# Design review: nanobody mutations against a nucleotidyl transferase domain protein

The target is a polymerase nucleotidyl transferase domain-containing protein from Schaalia cardiffensis.

Target sequence: MSTSTHLTPPVVMGEIMSRADEVRAIVRAHHGTGKIAVFGSQVTGKATKESDIDLLVEFGEGTSLLDVVAAEAELSELFGRPVDIMSFRASGYAADHARRQAVLLV

Starting nanobody, the first template: QVQLQQSGGGLVQAGGSLRLSCAASGRPLSDFNTGWFRQAPGKEREFVGGIHGLYGAPTYADSVRGRFTISRDDAKATVYLQMNSLKPEDTAVYYCATDLGLRTKYREDYFDIWGQGTQVTVSS

In silico complex, binder last:
């Protein structure tokens, strides 16, 4: 008999995409442009019930770190698990890899 | 590839000040977050403070807020930790580290590249 040990249900790519309008609304409320993509374990198929949701987000002029943190907090509440935002502007090998694997939120 | 070279530690009396340096090579500071962590003997490593590469905004652990200040010199690719009003409890090995993902949280597991560590000893 299998028993779950976590307090929230697993999140899968389909669920993330089905809530795209809610995600965009939250991001836009914090100066996001609306360009959002999913990367990491949710895209590679390696996500577990313990996996964070990794999002690439483009933010516009006037964005502060507090805006990004607030967006993360609201998105985390929406999905019931941690959401970690990486900027589309980020550079370096890890960021380039993330952008190559990412799936746009349409 | 980023490499980190630390300097600036040492022995100081309680109430004194030290400035730690973390010089990065290979990439500009705006490409990554820089975090400071410390580990006292027999304790787990803990976050001290950091500075976001893209936004330039500093963040501090509660235990050091108001006493420590993070700044950076983009031309020298160097991040500084100015430690004032030092206490014996601040005695630890201090590490700088980089988060290439430019995350907003300073979780230890987000940091990919670590400096060699610098001893800070605060005597009473």
């Amino acid at each position: 008999m299998s028993t779950s040990t976590h307090l929230t249900p697993p999140v899968v790519m389909g669920e993330i995409m089905s809530r795209a309008d809610e995600v965009r609304a939250i991001v836009r409320a914090h100066h996001g442009t609306g360009k959002i993509a999913v990367f990491g374990s949710q895209v590679t198929g390696k996500a577990t019930k313990e996996s964070d949701i990794d999002l690439l987000v483009e933010f516009g002029e006037g964005t502060s770190l507090l805006d990004v943190v607030a967006a993360e907090a609201e998105l985390s509440e929406l999905f019931g698990r941690p959401v970690d935002i990486m900027s589309f502007r980020a550079s370096g090998y890890a960021a380039d890899h993330a952008r190559r694997q990412a799936v746009l939120l349409v | 590839q980023v490499q980190l070279q630390q300097s600036g530690g040492g022995l100081v009396q309680a109430g004194g000040s030290l400035r730690l340096s973390c010089a990065a090579s290979g990439r500009p500071l705006s490409d990554f977050n820089t975090g400071w962590f410390r580990q006292a003997p027999g304790k787990e490593r803990e976050f001290v403070g950091g500075i976001h590469g893209l936004y330039g905004a500093p963040t501090y652990a509660d235990s050091v807020r108001g006493r420590f200040t993070i700044s950076r010199d983009d031309a020298k690719a160097t991040v500084y930790l100015q430690m004032n009003s030092l206490k014996p409890e601040d005695t630890a090995v201090y590490y700088c580290a980089t988060d290439l993902g430019l995350r907003t949280k300073y979780r230890e597991d987000y940091f990919d590249i670590w400096g060699q560590g610098t001893q800070v000893t605060v005597s009473s």

Every structure and every binding outcome below was computed, not measured. Residues are numbered sequentially along each chain.

Design 1. The binder takes four mutations: glutamate in place of Leu54 and phenylalanine in place of Ala57, both in CDR2, and histidine in place of Lys105 and arginine in place of Tyr110, both in CDR3. Binding is predicted to fall far below the template, which stays. In the template, the binder's Lys105 forms salt bridges with the target's Glu72 and Asp84, and its side chain hydrogen-bonds to the backbone of the target's Val83. Tyr110 hydrogen-bonds to Asp84, Ala57 lies against Leu65, and Leu54 only grazes Ser87. The variant's model is too uncertain to show what replaces these contacts. Histidine carries less positive charge than lysine, which may weaken the pull on the acidic pair, but the four changes can't be separated.

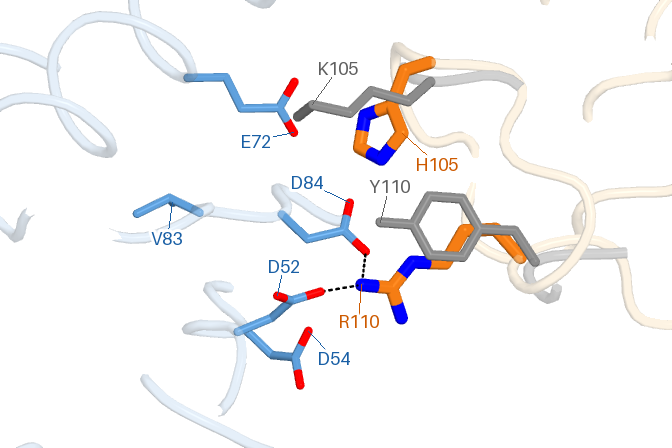
Histidine in place of Lys105 and arginine in place of Tyr110, near the target's Asp52, Asp54, Glu72, Val83 and Asp84; old side chains are gray, new ones orange and target residues blue. In every panel, a dashed line is a polar contact in that particular model; the description keeps to bonds found in a majority of the models.

Design 2. Asparagine in place of Leu102 and arginine in place of Lys105 both fall in CDR3. Relative to the template, the pair is predicted to make the binder a poorer binder of the target, and the template stays. Leu102 sits against the target's Ala90, while Lys105 bridges Glu72 and Asp84. The new side chains have no reliable modelled position. Polar asparagine probably suits the nonpolar contact with Ala90 less well. Arginine keeps the positive charge, so its share of the loss is unclear.

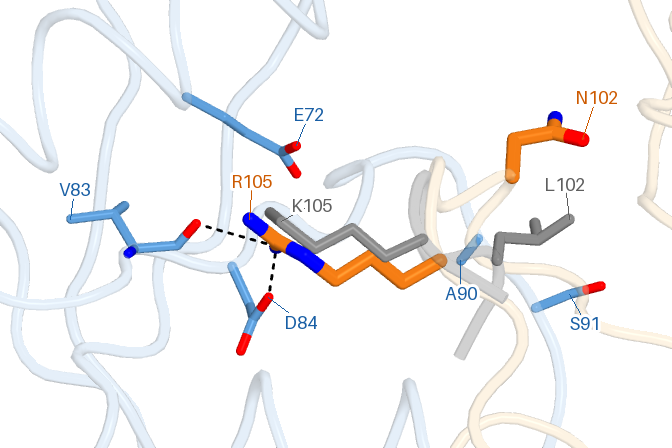
Arginine in place of Lys105 and asparagine in place of Leu102, with the target's Glu72, Val83, Asp84, Ala90 and Ser91.

Design 3. This is a single mutation in CDR2, tyrosine in place of His52. It yields a binder that, compared to the template, is predicted to grip the target far less firmly, so the template stays. His52 merely skims the target's Leu65, and the variant has no dependable model. So slight a contact doesn't explain so large a drop.

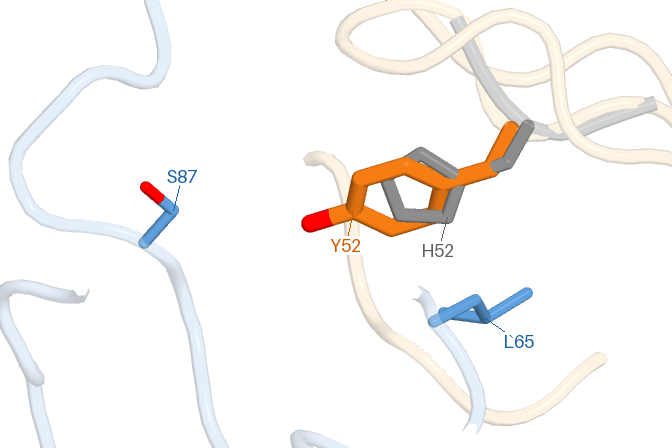
Tyrosine in place of His52, with the target's Leu65 and Ser87.

Design 4. Four mutations come together: threonine in place of Asp31 in CDR1, aspartate in place of Leu54 in CDR2, and leucine in place of Gly101 and tryptophan in place of Lys105 in CDR3. What they do to binding, relative to the template, is predicted to be a large reduction, and the template stays. Asp31 hydrogen-bonds to the target's Ser91, Gly101 lightly touches Met86 and Ala90, and Leu54 grazes Ser87. Where the new side chains settle can't be said with confidence. Tryptophan has no charge to offer Glu72 and Asp84, a likely part of the loss, though not an isolated one.

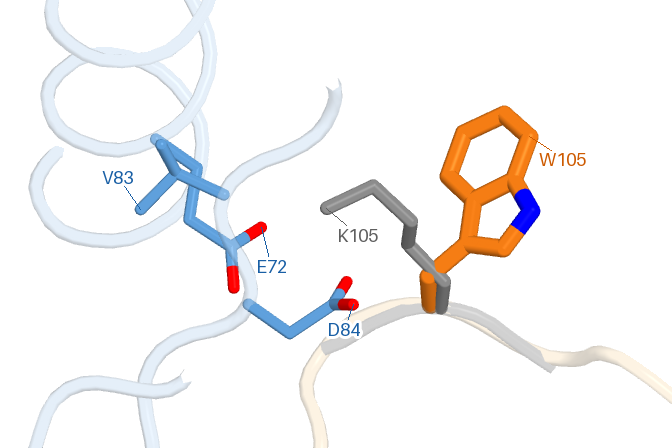
Tryptophan in place of Lys105, laid onto the earlier design's pose, with the target's Glu72, Val83 and Asp84.

Design 5. The same four positions change again: lysine in place of Asp31, glutamate in place of Leu54, isoleucine in place of Gly101 and asparagine in place of Lys105. Versus the template, this variant is probably much the weaker binder, and the template stays. The contacts at stake are those of Design 4, and again the model gives no trustworthy replacement for them. Asparagine is polar but uncharged, so it probably can't stand in for Lys105 between Glu72 and Asp84. How much the other three contribute is unknown.

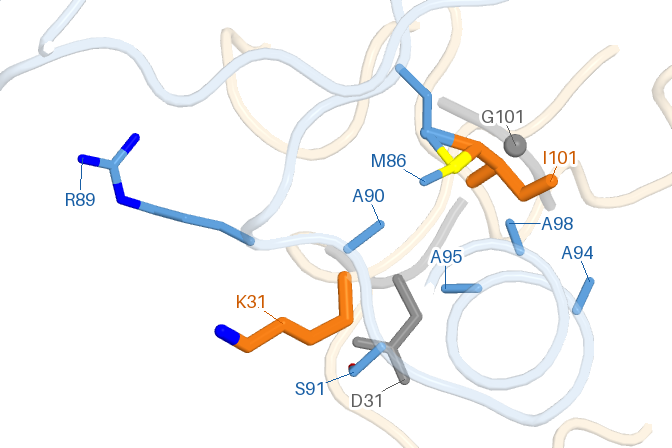
Isoleucine in place of Gly101 and lysine in place of Asp31, with the target's Met86, Arg89, Ala90, Ser91, Ala94, Ala95 and Ala98.

Design 6. The binder takes phenylalanine in place of Asp31 in CDR1, and serine in place of Gly101, lysine in place of Arg103 and leucine in place of Tyr110 in CDR3. Binding is predicted to drop far below the template, which stays. Arg103 forms a salt bridge with the target's Asp54, and Tyr110 hydrogen-bonds to Asp84. The variant's interface isn't resolved. Lysine keeps the charge at 103, but leucine's side chain can't hydrogen-bond to Asp84, which may be one of several costs.

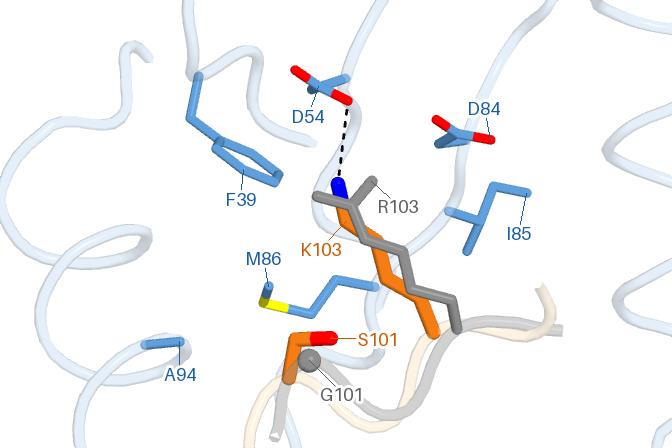
Lysine in place of Arg103 and serine in place of Gly101, with the target's Phe39, Asp54, Asp84, Ile85, Met86 and Ala94.

Design 7. This is a single mutation in CDR3, glutamate in place of Leu100. Relative to the template, it is predicted to make the binder a better binder of the target, and it becomes the new template. Leu100 had only marginal contact with the target's Ser91. Glu100 lies against Gly92, and its side chain hydrogen-bonds to the backbone of Tyr93. Nearby, the binder's Gly101 gains a backbone-to-backbone hydrogen bond with Ser87, while Leu102 loses its contact with Ala90. The likely advantage is polarity, since leucine's side chain can't hydrogen-bond.

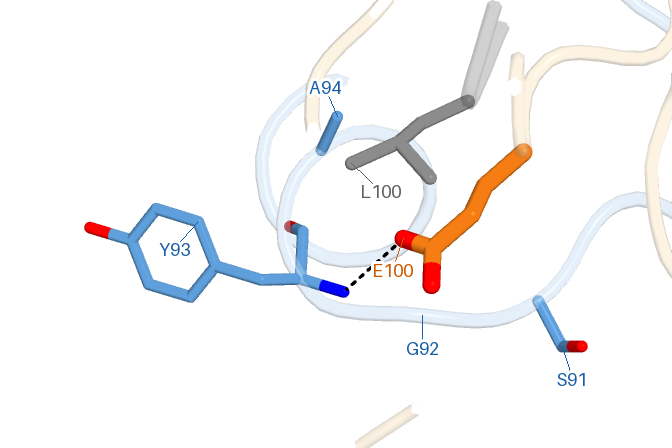
Glutamate in place of Leu100, with the target's Ser91, Gly92, Tyr93 and Ala94.

Design 8. Isoleucine in place of Tyr55 in CDR2 is paired with methionine in place of Thr104 in CDR3. The pair yields a binder that, compared to the template, is predicted to grip the target far less firmly, so the template stays. Tyr55 lies along the target's Thr63, Ser64, Leu65 and Val68. Thr104 rests against Leu65, Val68, Val69 and Glu72, and hydrogen-bonds to Glu72. No firm model shows what follows. Isoleucine lacks the aromatic ring at 55, a plausible cause, though methionine may share the blame.

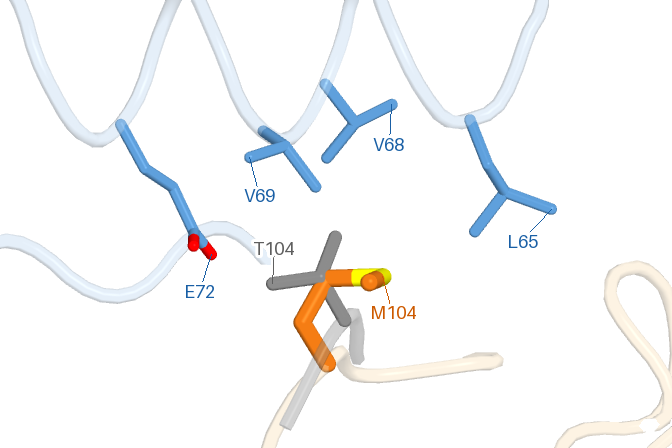
Methionine in place of Thr104, with the target's Leu65, Val68, Val69 and Glu72.

Design 9. Four mutations are made: leucine in place of Ala57 in CDR2, and lysine in place of Thr104, histidine in place of Arg107 and arginine in place of Tyr110 in CDR3. What they do to binding, relative to the template, is predicted to be a large reduction, and the template stays. Arg107 forms a salt bridge with the target's Asp52, Tyr110 hydrogen-bonds to Asp84, and Ala57 barely meets Leu65. The new arrangement can't be read from the model. Histidine's weaker positive charge may cost some attraction to Asp52, but the changes are not separable.

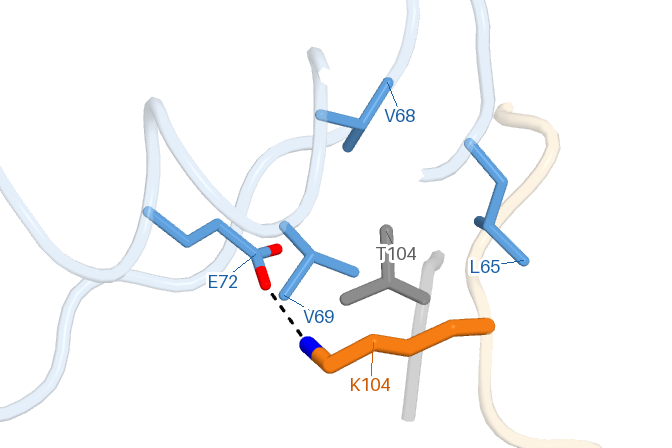
Lysine in place of Thr104, with the target's Leu65, Val68, Val69 and Glu72.

Design 10. Two CDR2 mutations are paired, tyrosine in place of His52 and tryptophan in place of Tyr55. Versus the template, this variant is probably an equally good binder, and the template stays. Tyr52 lies against the target's Leu65, as His52 did. Trp55 keeps Ser64, Leu65 and Val68, and its side chain hydrogen-bonds to the backbone of Thr63. Leu102 also regains Ala90. Tryptophan likely works here because it remains a large aromatic. Tyr52, costly in Design 3, is tolerated beside Trp55 and Glu100; the contacts don't say why.

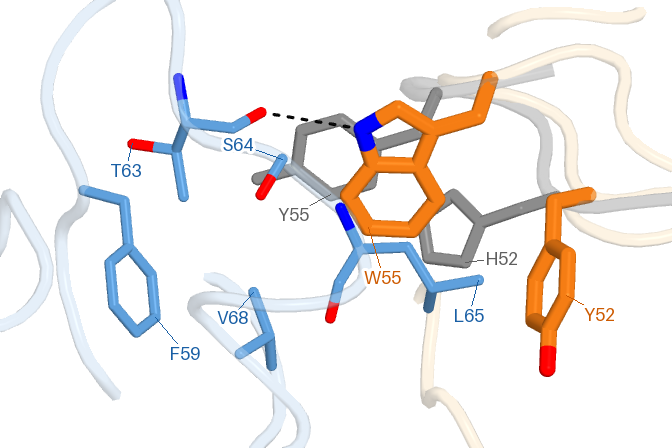
Tryptophan in place of Tyr55 and tyrosine in place of His52, with the target's Phe59, Thr63, Ser64, Leu65 and Val68.

Design 11. The binder takes glutamate in place of Leu54 and tryptophan in place of Tyr55 in CDR2, and tyrosine in place of both Thr104 and Lys105 in CDR3. Binding is predicted to sink far below the template, which stays. Leu54 only brushes the target's Arg89 in this template, whereas Thr104 and Lys105 both engage Glu72. The variant's pose is unreliable. Tyrosine at 105 lacks lysine's positive charge, a probable handicap beside Glu72 and Asp84, but the bulkier residue at 104 is not ruled out.

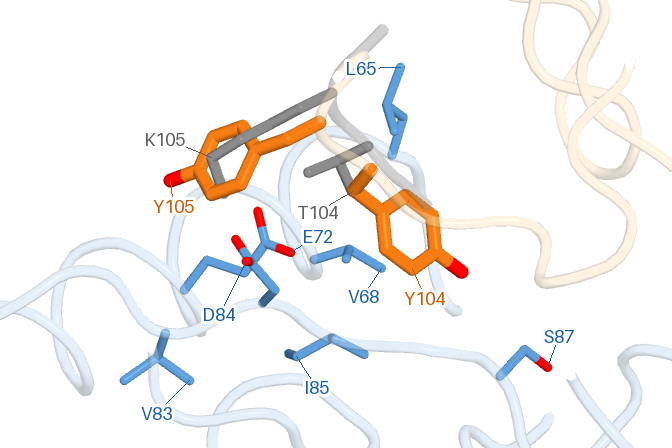
Tyrosine in place of Thr104 and of Lys105, with the target's Leu65, Val68, Glu72, Val83, Asp84, Ile85 and Ser87.

Design 12. Threonine in place of Arg27 and leucine in place of Asp31 change CDR1, alanine in place of Leu54 changes CDR2, and arginine in place of Lys105 changes CDR3. Relative to the template, these are predicted to make the binder a far poorer binder of the target, so the template stays. Arg27 hydrogen-bonds to the target's Ser91 and rests against it, while Asp31 and Leu54 have only faint contacts. No settled model exists for the variant. Threonine is much shorter than arginine and may not reach Ser91, but Lys105 changes too.

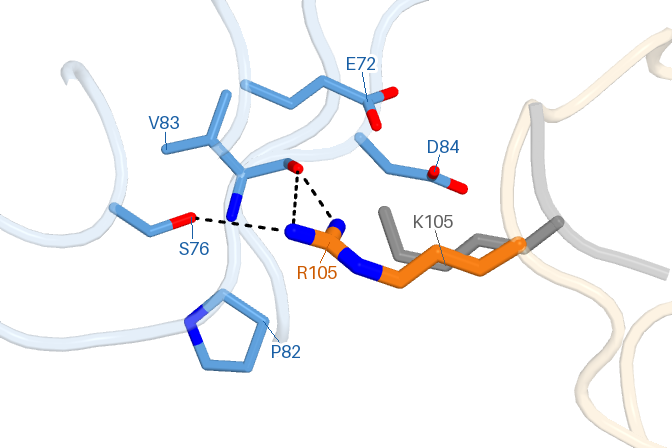
Arginine in place of Lys105, with the target's Glu72, Ser76, Pro82, Val83 and Asp84.

Design 13. Tyrosine in place of His52, tryptophan in place of Tyr55 and serine in place of Ala57 change CDR2, and phenylalanine in place of Tyr106 changes CDR3. The set yields a binder that, compared to the template, is predicted to grip the target more firmly, and it becomes the new template. Tyr52 and Trp55 make the same contacts as in Design 10. Neither Ser57 nor Phe106 has a steady contact with the target, so the contacts don't explain the gain, and no single mutation can claim it.

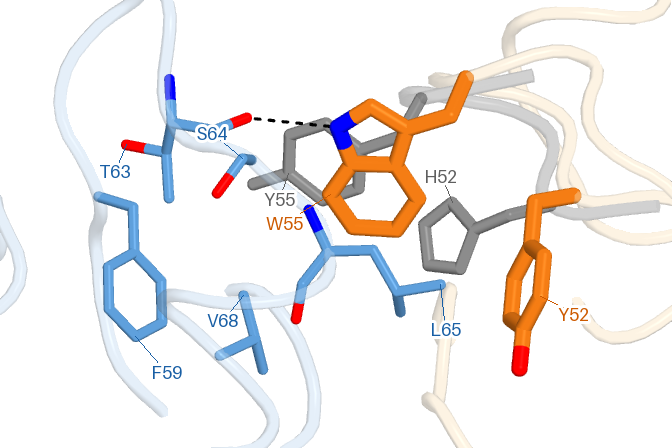
Tryptophan in place of Tyr55 and tyrosine in place of His52, with the target's Phe59, Thr63, Ser64, Leu65 and Val68.

Design 14. Glutamate in place of Leu54 in CDR2 is paired with threonine in place of Asp112 in CDR3. What the pair does to binding, relative to the template, is predicted to be an improvement, and it becomes the new template. Glu54 just reaches the target's Thr63, where Leu54 had no steady contact. Thr112 touches Ala94 as lightly as Asp112 did. Contacts this slight don't account for the gain, and the two mutations are not tested apart.

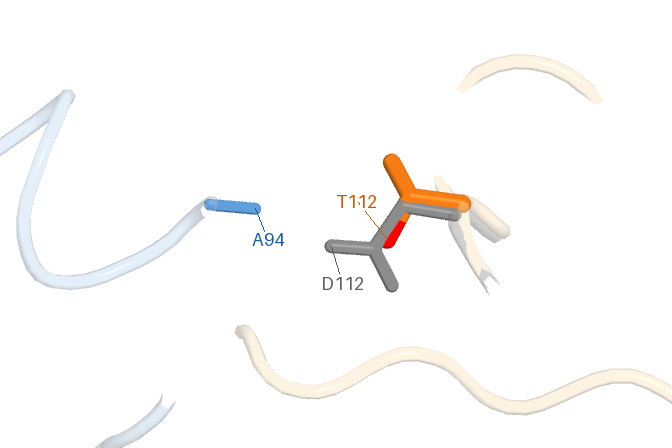
Threonine in place of Asp112, with the target's Ala94.

Design 15. Leucine in place of Trp55 in CDR2 is paired with lysine in place of Thr104 in CDR3. Versus the template, this variant is probably much the weaker binder, and the template stays. Trp55 lies over the target's Ser64, Leu65 and Val68 and hydrogen-bonds to the backbone of Thr63; Thr104 meets Leu65, Val68, Val69 and Glu72. The replacement contacts are not modelled with confidence. Leucine is smaller and not aromatic, so it probably covers this patch less well, though lysine at 104 may also hurt.

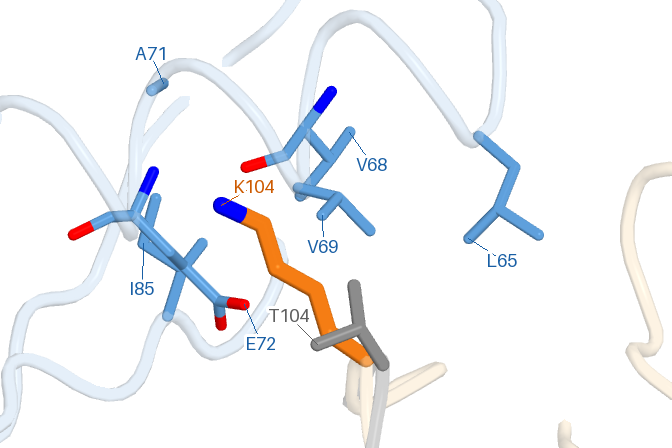
Lysine in place of Thr104, laid onto the earlier design's pose, with the target's Leu65, Val68, Val69, Ala71, Glu72 and Ile85.

Design 16. Arginine replaces both Tyr52 and Ser57 in CDR2. Binding is predicted to fall far below the template, which stays. Yet Arg52 still lies against the target's Leu65, and Arg57 grazes it just as Ser57 did, so the contacts don't explain the loss. One possibility is that two added positive charges gain nothing beside nonpolar Leu65.

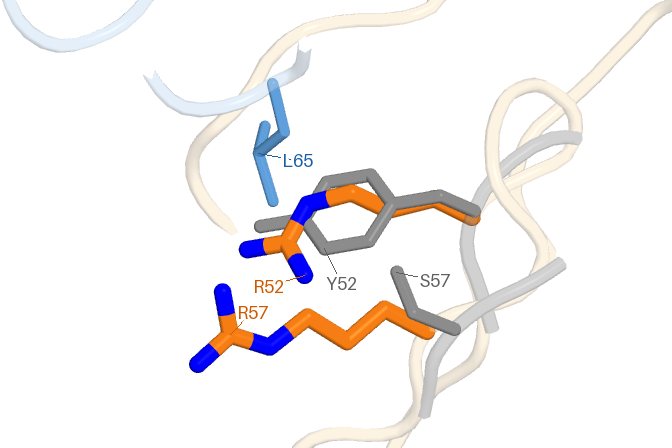
Arginine in place of Tyr52 and of Ser57, with the target's Leu65.

Design 17. This is a single mutation in CDR3, isoleucine in place of Thr104. Relative to the template, it is predicted to make the binder an equivalent binder of the target, and the template stays. Thr104 touches Leu65, Val68, Val69 and Glu72 and hydrogen-bonds to Glu72. Ile104 keeps only the two valines. Its nonpolar side chain suits them, which may offset the lost hydrogen bond.

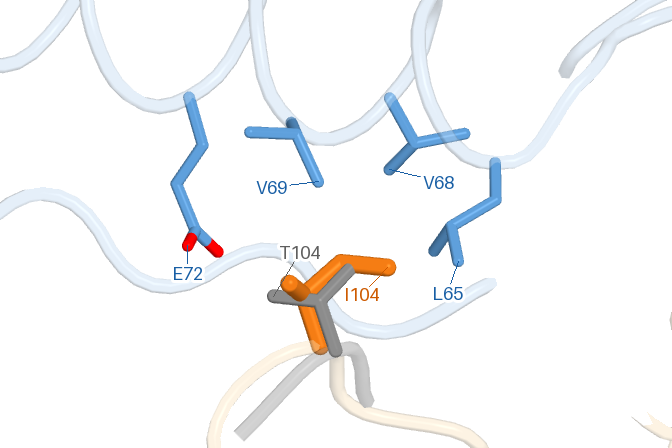
Isoleucine in place of Thr104, with the target's Leu65, Val68, Val69 and Glu72.

The best design overall is Design 14, predicted to bind far better than the starting nanobody. It carries Tyr52, Glu54, Trp55, Ser57, Glu100, Phe106 and Thr112.

Final sequence: QVQLQQSGGGLVQAGGSLRLSCAASGRPLSDFNTGWFRQAPGKEREFVGGIYGEWGSPTYADSVRGRFTISRDDAKATVYLQMNSLKPEDTAVYYCATDEGLRTKFREDYFTIWGQGTQVTVSS

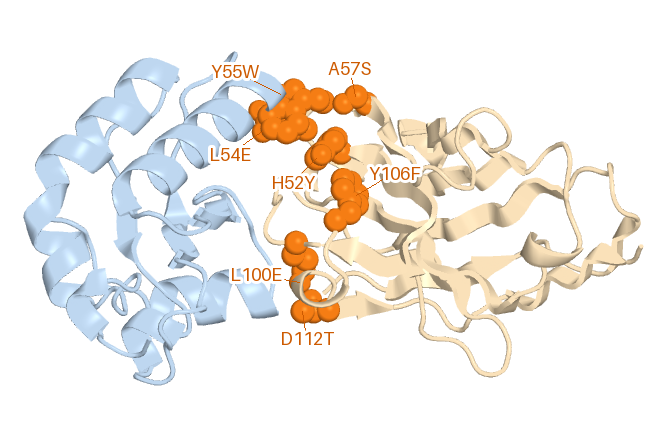
The whole final complex, with the target pale blue, the binder pale orange, and the side chains that differ from the start shown as orange spheres.

## What this target wants from a binder

The predictions favor positive charge in CDR3 facing the target's acidic residues. In the final model, Lys105 pairs with Glu72 and Asp84, Arg103 with Asp54, and Arg107 with Asp52 and Asp84, while Tyr110 hydrogen-bonds to Asp84. Every set that changes any of these four is predicted to lose, but none is changed alone. Keeping them is the cautious choice; even arginine for Lys105 appears only in losing sets.

CDR2 needs a large aromatic at 55 to cover Leu65 and Val68. Tyrosine and tryptophan both serve, while isoleucine and leucine appear only in losing pairs. Tyrosine at 52 depends on its surroundings, and arginine at 52 and 57 together is best avoided.

At 104, threonine and isoleucine look interchangeable; lysine, methionine and tyrosine occur only in losing sets. Glutamate at 100 is the clearest single gain, beside Gly92 and Tyr93. Arg27, which hydrogen-bonds to Ser91, and Gly101 and Leu102 are also worth keeping, on less certain evidence. The gains that came with changes at 54, 57, 106 and 112 remain unexplained by contacts, so they are worth testing one at a time.